# Fitting a minibinder to a CYTH domain-containing protein

Our target is a CYTH domain-containing protein from Dolosicoccus paucivorans.

Here is the target sequence: MLLKEGAHLIETEAKVLLTLQQFTQLKQYFNVEDESFLYQENTYYDTVNSTLKDLRSAFRLRNFKTTSEWTLKQSLNQYDALEINQSNNQPIQPAPSTIEPQWIHLEALQSFFKDHHIDLSTLHKTYQIETYRYWIATPYGDIALDKSQYANITDYEMELEMTNLKEGLIFFNQLLEQFNIPNEPAPKKIARVAQATKRSI

And here is the starting minibinder: MREAIDRIRNREDMPTLERKILRQVLRENGDDIAPVIAELEDLLAEVQGDPQQRAAVEALLEIFRAAERERR

The predicted pose of the binder on its target:
Amino acid sequence: MLLKEGAHLIETEAKVLLTLQQFTQLKQYFNVEDESFLYQENTYYDTVNSTLKDLRSAFRLRNFKTTSEWTLKQSLNQYDALEINQSNNQPIQPAPSTIEPQWIHLEALQSFFKDHHIDLSTLHKTYQIETYRYWIATPYGDIALDKSQYANITDYEMELEMTNLKEGLIFFNQLLEQFNIPNEPAPKKIARVAQATKRSI
Amino acid sequence: MREAIDRIRNREDMPTLERKILRQVLRENGDDIAPVIAELEDLLAEVQGDPQQRAAVEALLEIFRAAERERR
Repeated sequence: MLLKEGAHLIETEAKVLLTLQQFTQLKQYFNVEDESFLYQENTYYDTVNSTLKDLRSAFRLRNFKTTSEWTLKQSLNQYDALEINQSNNQPIQPAPSTIEPQWIHLEALQSFFKDHHIDLSTLHKTYQIETYRYWIATPYGDIALDKSQYANITDYEMELEMTNLKEGLIFFNQLLEQFNIPNEPAPKKIARVAQATKRSI
Repeated sequence: MREAIDRIRNREDMPTLERKILRQVLRENGDDIAPVIAELEDLLAEVQGDPQQRAAVEALLEIFRAAERERR
């Protein structure tokens, strides 16, 4: 399936917020060392009128040590999202305040913005999130354990990216039950950042 | 063996498309380097018409071939 879709991906995922205790228990269960987590810097962009937010979308630059990636993610339903990724061969640091149109050269991204009548020049940096992430393989997909830092808050999250929704959810729910984690929908990271920023002002 | 594969899964700087292809290949071939290389070589032939997928498969091949050399 991935090989037939090119630049457009459909991500099927479930996620839950964790307490520090639950995050620690999951690290121990999966035998994950703190030093194994990988750092990434996520910078989000939207118009002053929150046009992307209103489209259930987020646009971000993710910086790694030697590379970076532009990502457009749009929620299609509770579990599925459209994801369009453009990789770059070097980080773009510091993350820019505005976007030069020539930086976005992947046709799928250009088409998304054109189809929604969004001029790239109207996008501005909104929020930045630092995340430490570790990937764990399971028979049902990949778990990401995330520690994120923003607006003087640290939060923890577990995500399962799955290829089969039914089997993946059964596994995910069994894991939540094992660690006594409530199965409540988590707001997206960008929404949590926005709320935290309001409180700190 | 598994330690090497886990390091590949958690390789810093891996683009999303590479990670997705890696996930698929590892599910289908287990955590054994030689079968993964063979599958990636077959995939390379299939993705010749898609530059992004070709680049991702080529990058994974280089990673796994390097890992194979280190095991010897």

Every structure and binding outcome we discuss comes from a computer prediction, and none has been measured.

## The second helix and the target's strands

We begin with T16P, in the binder's second helix, and it is predicted to impair binding severely. The threonine hydrogen bonds to the target's E69 through both its side chain and its backbone, and rests against the target's N85. Proline has neither a hydroxyl nor a backbone NH to donate, which probably explains why the binder can no longer be placed reliably. We keep threonine.

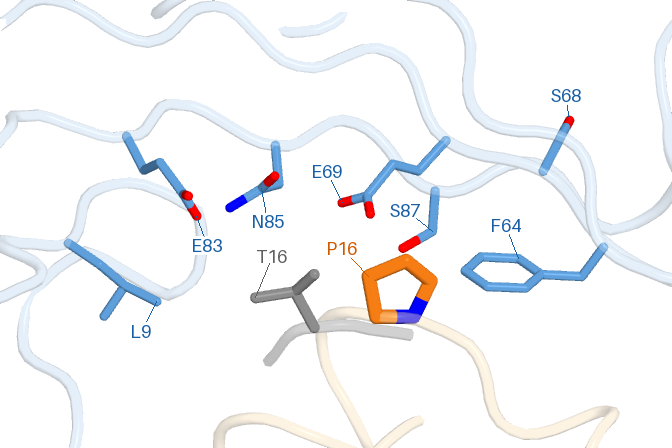
T16P near the target's E69 and N85, with the old side chain in gray, the new one in orange and target residues in blue. Each close-up shows one of several predicted models, with close polar atoms joined by dashes; some don't hold up in repeat predictions, and the text doesn't count them.

One turn along the helix, K20S comes paired with D50E in a binder loop, and predicted binding falls sharply. K20 lies against the target's L9 and forms a salt bridge with its E11, whereas D50 only grazes its G6. The variant has no convincing placement. Serine's lack of reach and charge is the likelier cause, although we cannot separate the mutations.

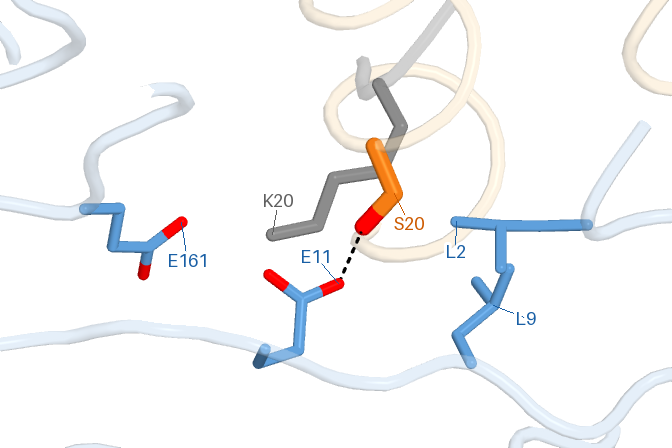
K20S alongside the target's L2, L9, E11 and E161.

Now take K20R with D6Q, in the first helix: predicted binding is essentially unchanged. Arginine preserves the contacts with the target's L9 and E11, reaches its L2, and hydrogen bonds to the backbone of its I10. Where aspartate just brushes the target's Y134, glutamine hydrogen bonds to that residue and to the neighboring W135 backbone. So extra contacts need not make a better design, and neither mutation is kept.

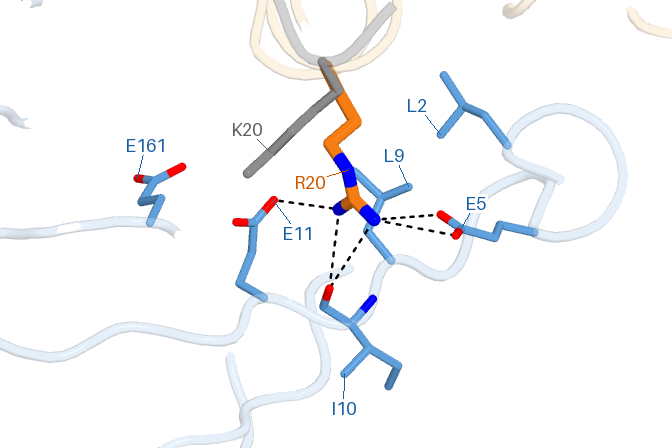
K20R among target residues L2, L9, I10 and E11.

K20E, on its own, is predicted to impair binding greatly. It puts a negative charge where lysine pairs with the target's acidic E11, and no dependable complex emerges. Taken together, serine, arginine and glutamate suggest that this position needs a long, positively charged side chain.

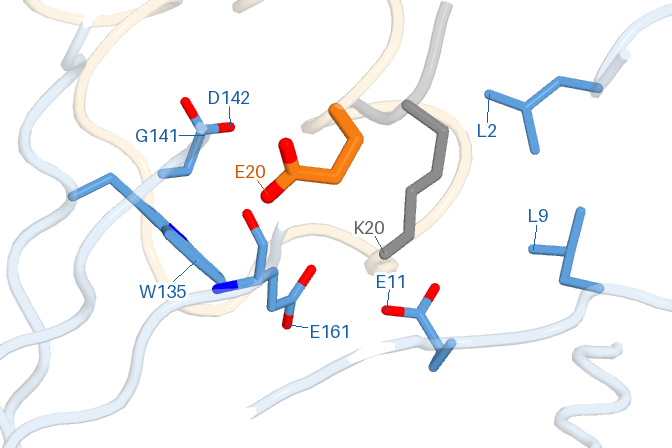
K20E, with the variant laid onto the earlier design's pose, near the target's L9, E11 and E161.

## Around the target's L38 and W135

Combining D6E with E12K, in the loop after the binder's first helix, brings a large loss in predicted binding. In the starting design, D6 skims the target's Y134, and E12 leans on the target's L38 and K65. With both changed, the binder's position becomes uncertain. The new lysine might be repelled by K65, but D6E could share the blame.

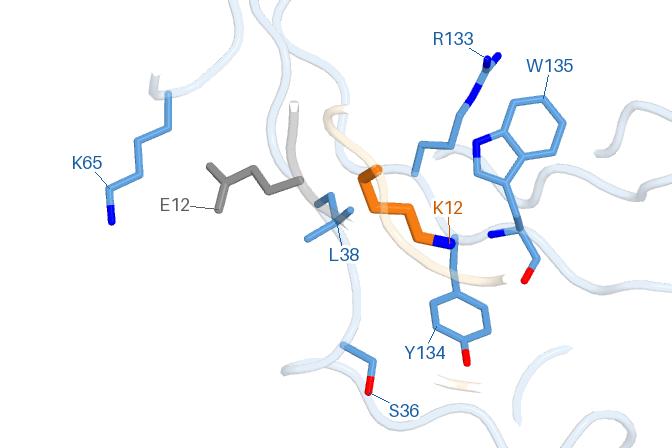
E12K, with the variant superimposed on the earlier pose, beside the target's L38, K65 and R133.

The pair M1L and R19N is also predicted to impair binding badly. M1, at the binder's tip, has no lasting contact with the target. R19, in the second helix, lies against the target's W135 and forms salt bridges with its D142 and E161. Arginine suits that mix of an aromatic ring and acids, so a short, neutral asparagine is our main suspect for the lack of a settled pose.

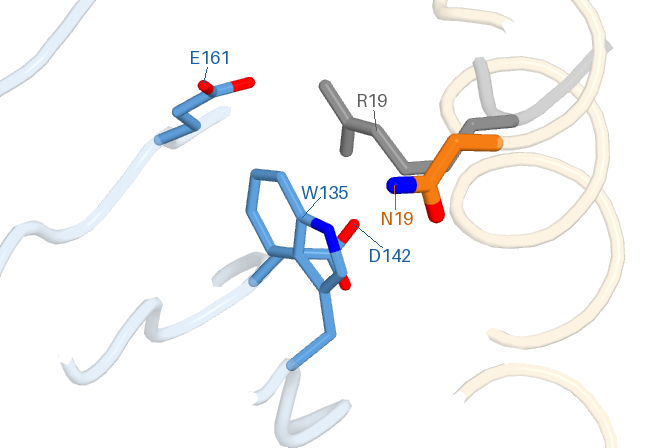
R19N with the target's W135, D142 and E161.

What about E12D? It makes no appreciable difference to predicted binding. The shorter acid keeps only a glancing contact with the target's L38 and K65, and the binder's R23 loses its salt bridge to the target's D142. Apparently the glutamate's closer fit contributes little. We stay with the starting design.

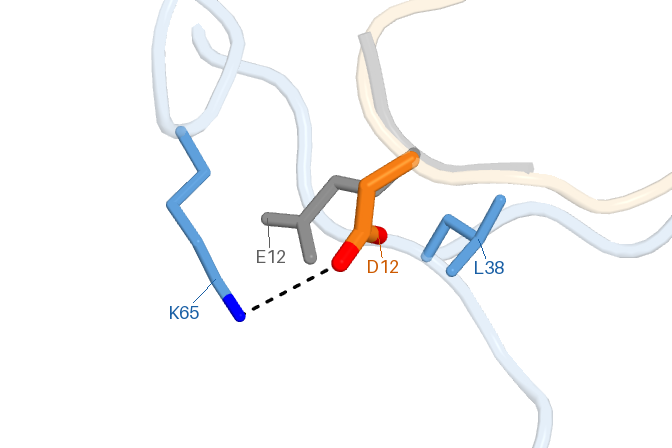
E12D next to target residues L38 and K65.

N10K, in the first helix, is predicted to impair binding, though less drastically than the earlier losses. Asparagine nestles against the target's Y134 and W135 and hydrogen bonds to the W135 backbone, while lysine merely brushes the target's L38. The binder's D13 also loses its hold on the target's F64 and K65 backbone. A compact amide seems to fit this strand better than a long, charged chain.

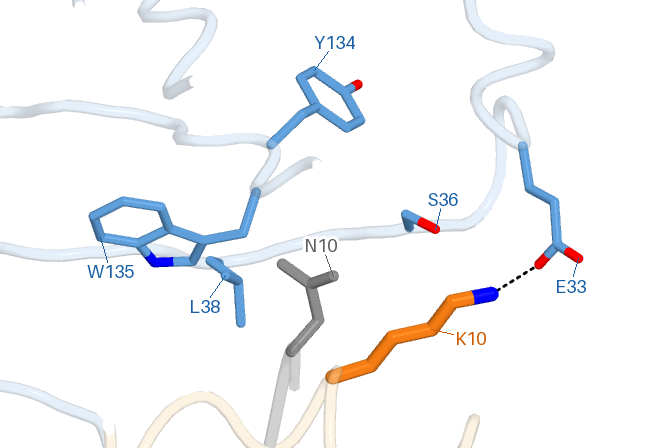
N10K in the vicinity of the target's L38, Y134 and W135.

With N10V and R19L together, predicted binding drops steeply. Valine has no side-chain group to hydrogen bond with the target's W135 backbone, and leucine cannot form salt bridges with its D142 and E161. No trustworthy arrangement is found. Either loss could be responsible, and the starting sequence remains the best design so far.

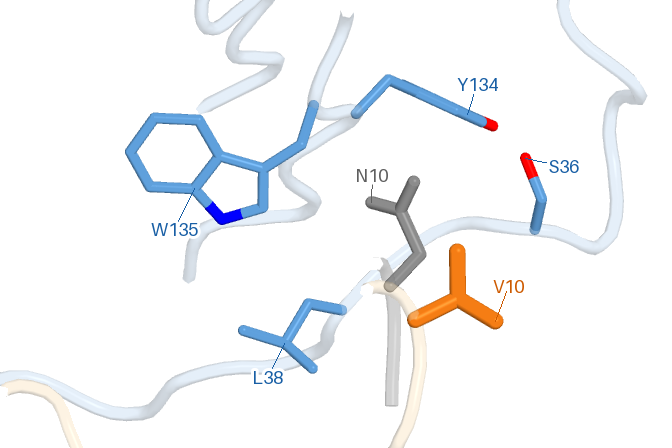
N10V beside the target's S36, L38, Y134 and W135.

## The loop between the first two helices

Next come E12A and A55G, which together are predicted to improve binding. Position 12 trades the target's L38 and K65 for its R133, while position 55, in the fourth helix, makes no consistent contact before or after. Nearby, the binder's N10 swaps its hydrogen bond to the target's W135 backbone for one to Y134. The binder's D13 gives up bonds to the target's K65 and T66 backbone and settles against L38.

A small, neutral residue at 12 may let the loop sit more comfortably, but no variant isolates either mutation. We carry both forward in the best design so far.

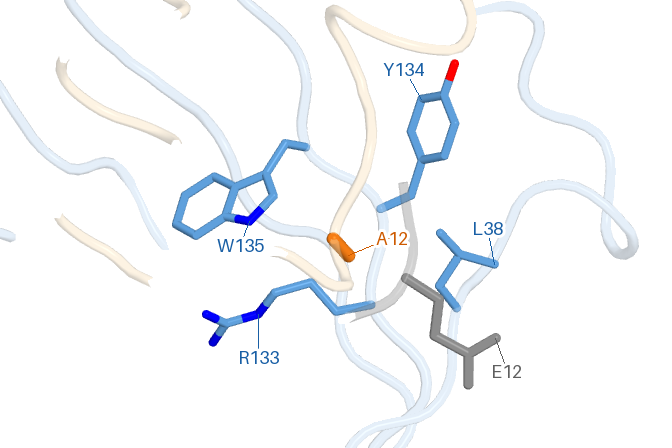
E12A, with the old binder laid onto the new pose, near the target's L38, R133, Y134 and W135.

On that background, D13T is predicted to impair binding heavily. The aspartate rests against the target's L38, and with threonine the complex has no well-defined arrangement. That contact hardly explains so large an effect. Perhaps threonine's branched side chain disturbs the loop's shape, or the negative charge matters near the target's K65. D13 stays.

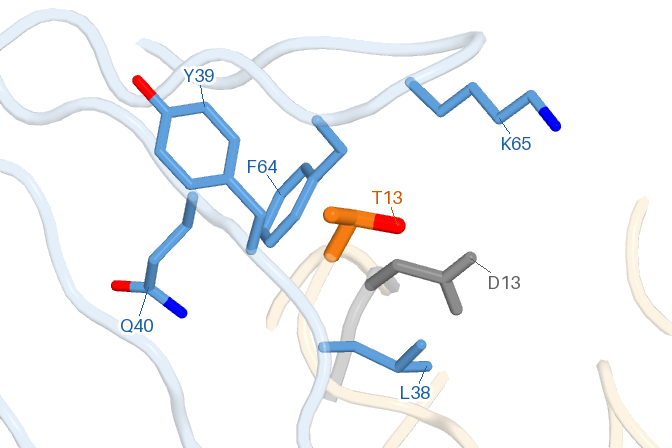
D13T, with the variant overlaid on the earlier pose, by the target's L38, F64 and K65.

At the end of the same loop, P15S is predicted to improve binding. Proline presses against the target's F64, T67, E69 and S87, whereas serine only skims E69 and S87. The binder shifts as well: its R2 meets the target's A137 and its D6 meets the target's Y134 and I136, while its A12 and D13 leave the target's R133 and L38.

Notice that the mutated residue itself makes less contact. A plausible reading is that removing the rigid ring lets the first helix seat better. S15 joins A12 and G55 in the best design so far.

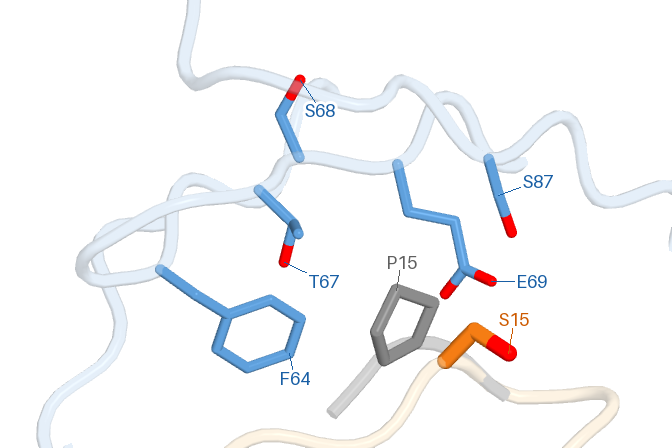
P15S with target residues F64, T67, E69 and S87.

## The rim of the interface and beyond

R71L, near the binder's C-terminus, is predicted to impair binding severely. Neither residue makes steady contact with the target, yet the interface rearranges. The binder's R2 and D6 lose the packing they have just gained, and its K20 acquires a salt bridge to the target's E83. Local contacts do not explain this distant effect, and we keep arginine.

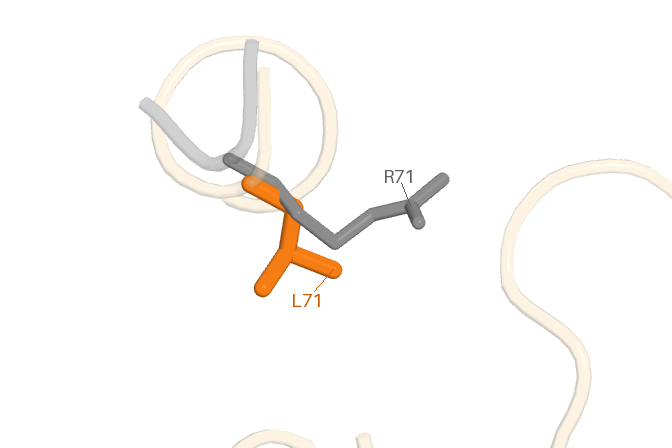
R71L, with the old binder laid onto the new pose and no target residue close enough to draw.

P51E, at the start of the fourth helix, leaves predicted binding about where it is. Both proline and glutamate lack a stable target contact, which fits the neutral result. The mutation is not carried forward.

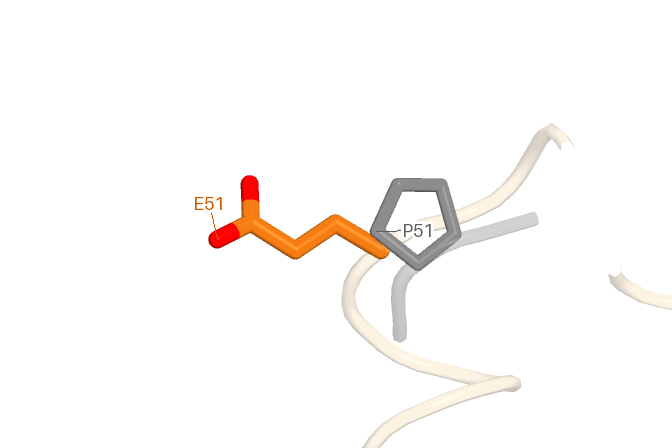
P51E, with no target residue near enough to be shown.

When P51E is joined by Q52E, predicted binding again holds level. Position 51 still has no regular partner, and position 52 exchanges a faint contact with the target's L106 for equally faint ones with its A7 and N85. Neither new charge forms a salt bridge to the target, and we set the pair aside.

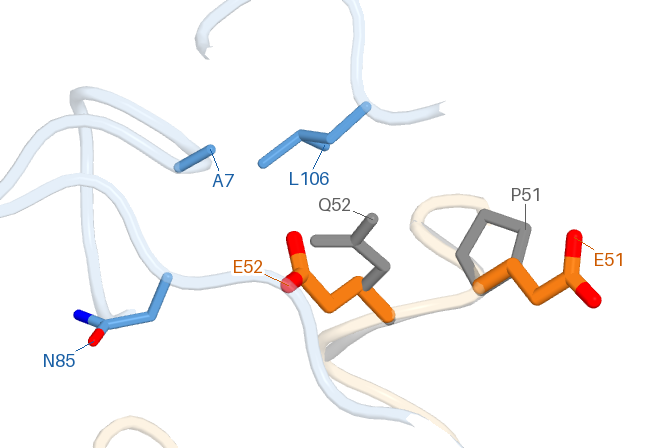
Q52E and P51E, shown with the target's A7, N85 and L106.

Back in the second helix, L17T is predicted to impair binding greatly. Leucine only lightly contacts the target's L3 and E69, and threonine just grazes its S87. Meanwhile the binder's K20 leaves the target's L9 and gains a salt bridge to its E83, the pairing we also see with R71L. Leucine may support the helix in a way that a polar, beta-branched residue cannot, but its sparse target contacts do not settle the matter. We retain L17.

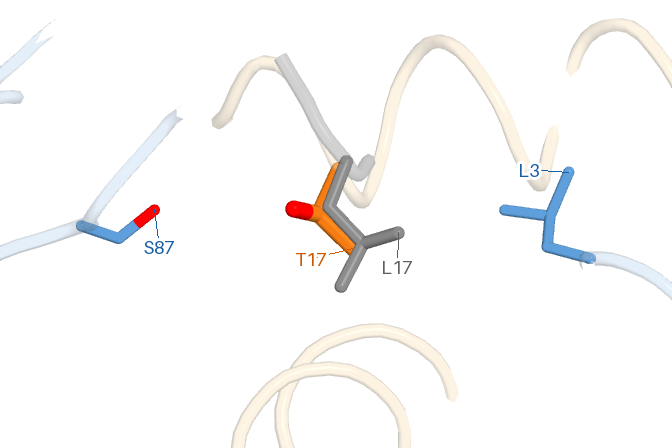
L17T near the target's L3 and S87.

Q52E alone has no real effect on predicted binding. A marginal contact with the target's L106 gives way to one with its N85, suggesting that this edge accepts an amide or an acid equally well. The best design so far keeps glutamine.

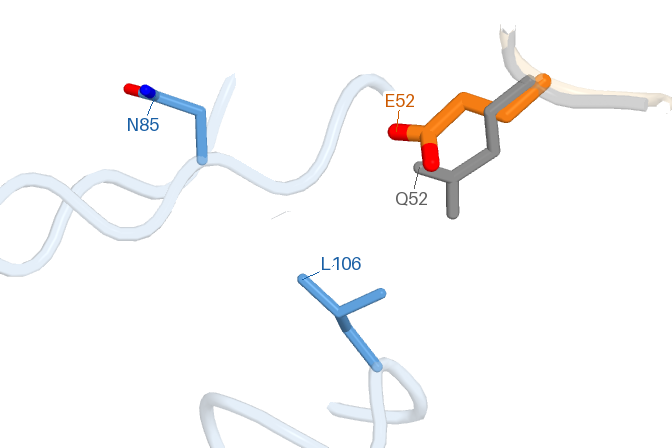
Q52E alongside target residues N85 and L106.

With L43I, in the third helix, predicted binding is much the same. Leucine sits against the target's L2, and isoleucine, which branches closer to the backbone, loses that contact. This bit of hydrophobic packing appears dispensable, but the mutation offers no gain and is not adopted.

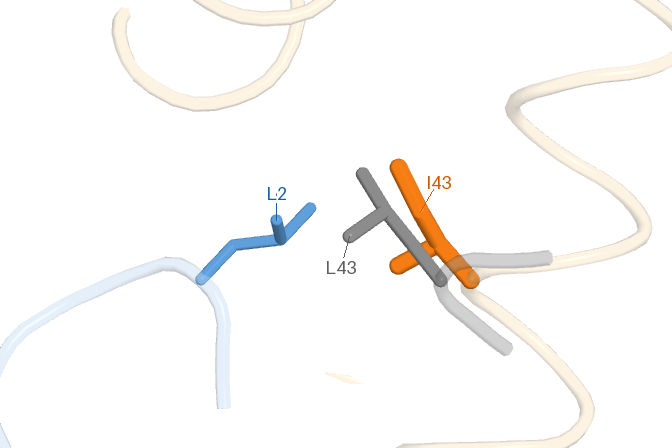
L43I beside the target's L2.

## The interface as a whole

The best design overall carries E12A, P15S and A55G, and it is predicted to bind far better than the starting design.

Here is its sequence: MREAIDRIRNRADMSTLERKILRQVLRENGDDIAPVIAELEDLLAEVQGDPQQRGAVEALLEIFRAAERERR

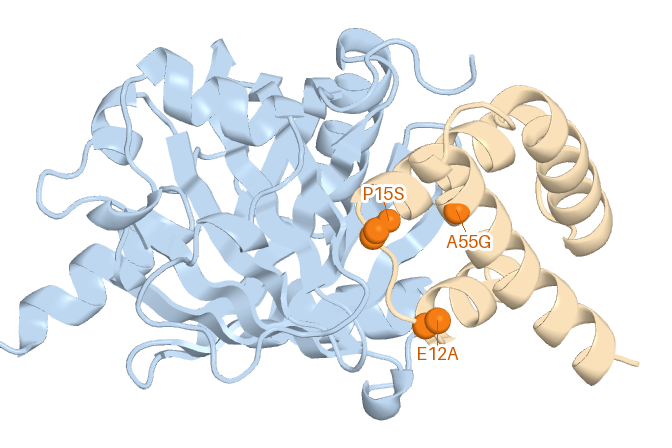
The whole final complex, with the target in pale blue, the binder in pale orange and the side chains that differ from the start as orange spheres.

So what does this target want from a binder? Along the second helix, the predictions favor long, positive side chains facing the target's acidic strands. In the final complex, the binder's K20 pairs with the target's E11 and lies against its L9. Arginine appears acceptable there, while glutamate is strongly disfavored. The binder's R19 meets the target's W135 and E161, and its R23 bridges the target's E11 and E161. The case for these arginines is less direct, since R19 changes only alongside other mutations and R23 is never varied.

The predictions also favor compact polar residues that make specific hydrogen bonds: binder T16 to target E69, binder N10 to the target's W135 backbone, and binder D13 to the target's K65 backbone. The first helix extends this surface, with D6 against the target's Y134 and I136, and R9 paired with the target's D142. In the connecting loop, small residues are preferred, namely serine at 15 and, at least in company with G55, alanine at 12. Binder positions 43, 51 and 52 tolerate the substitutions we have seen.

As for what to avoid, the predictions argue against proline at binder position 16, lysine at 10, threonine at 13, and loss of positive charge at 20 and probably 19. They also favor keeping the binder's L17 and R71, where a mutation can be costly even though the residue makes little or no contact with the target.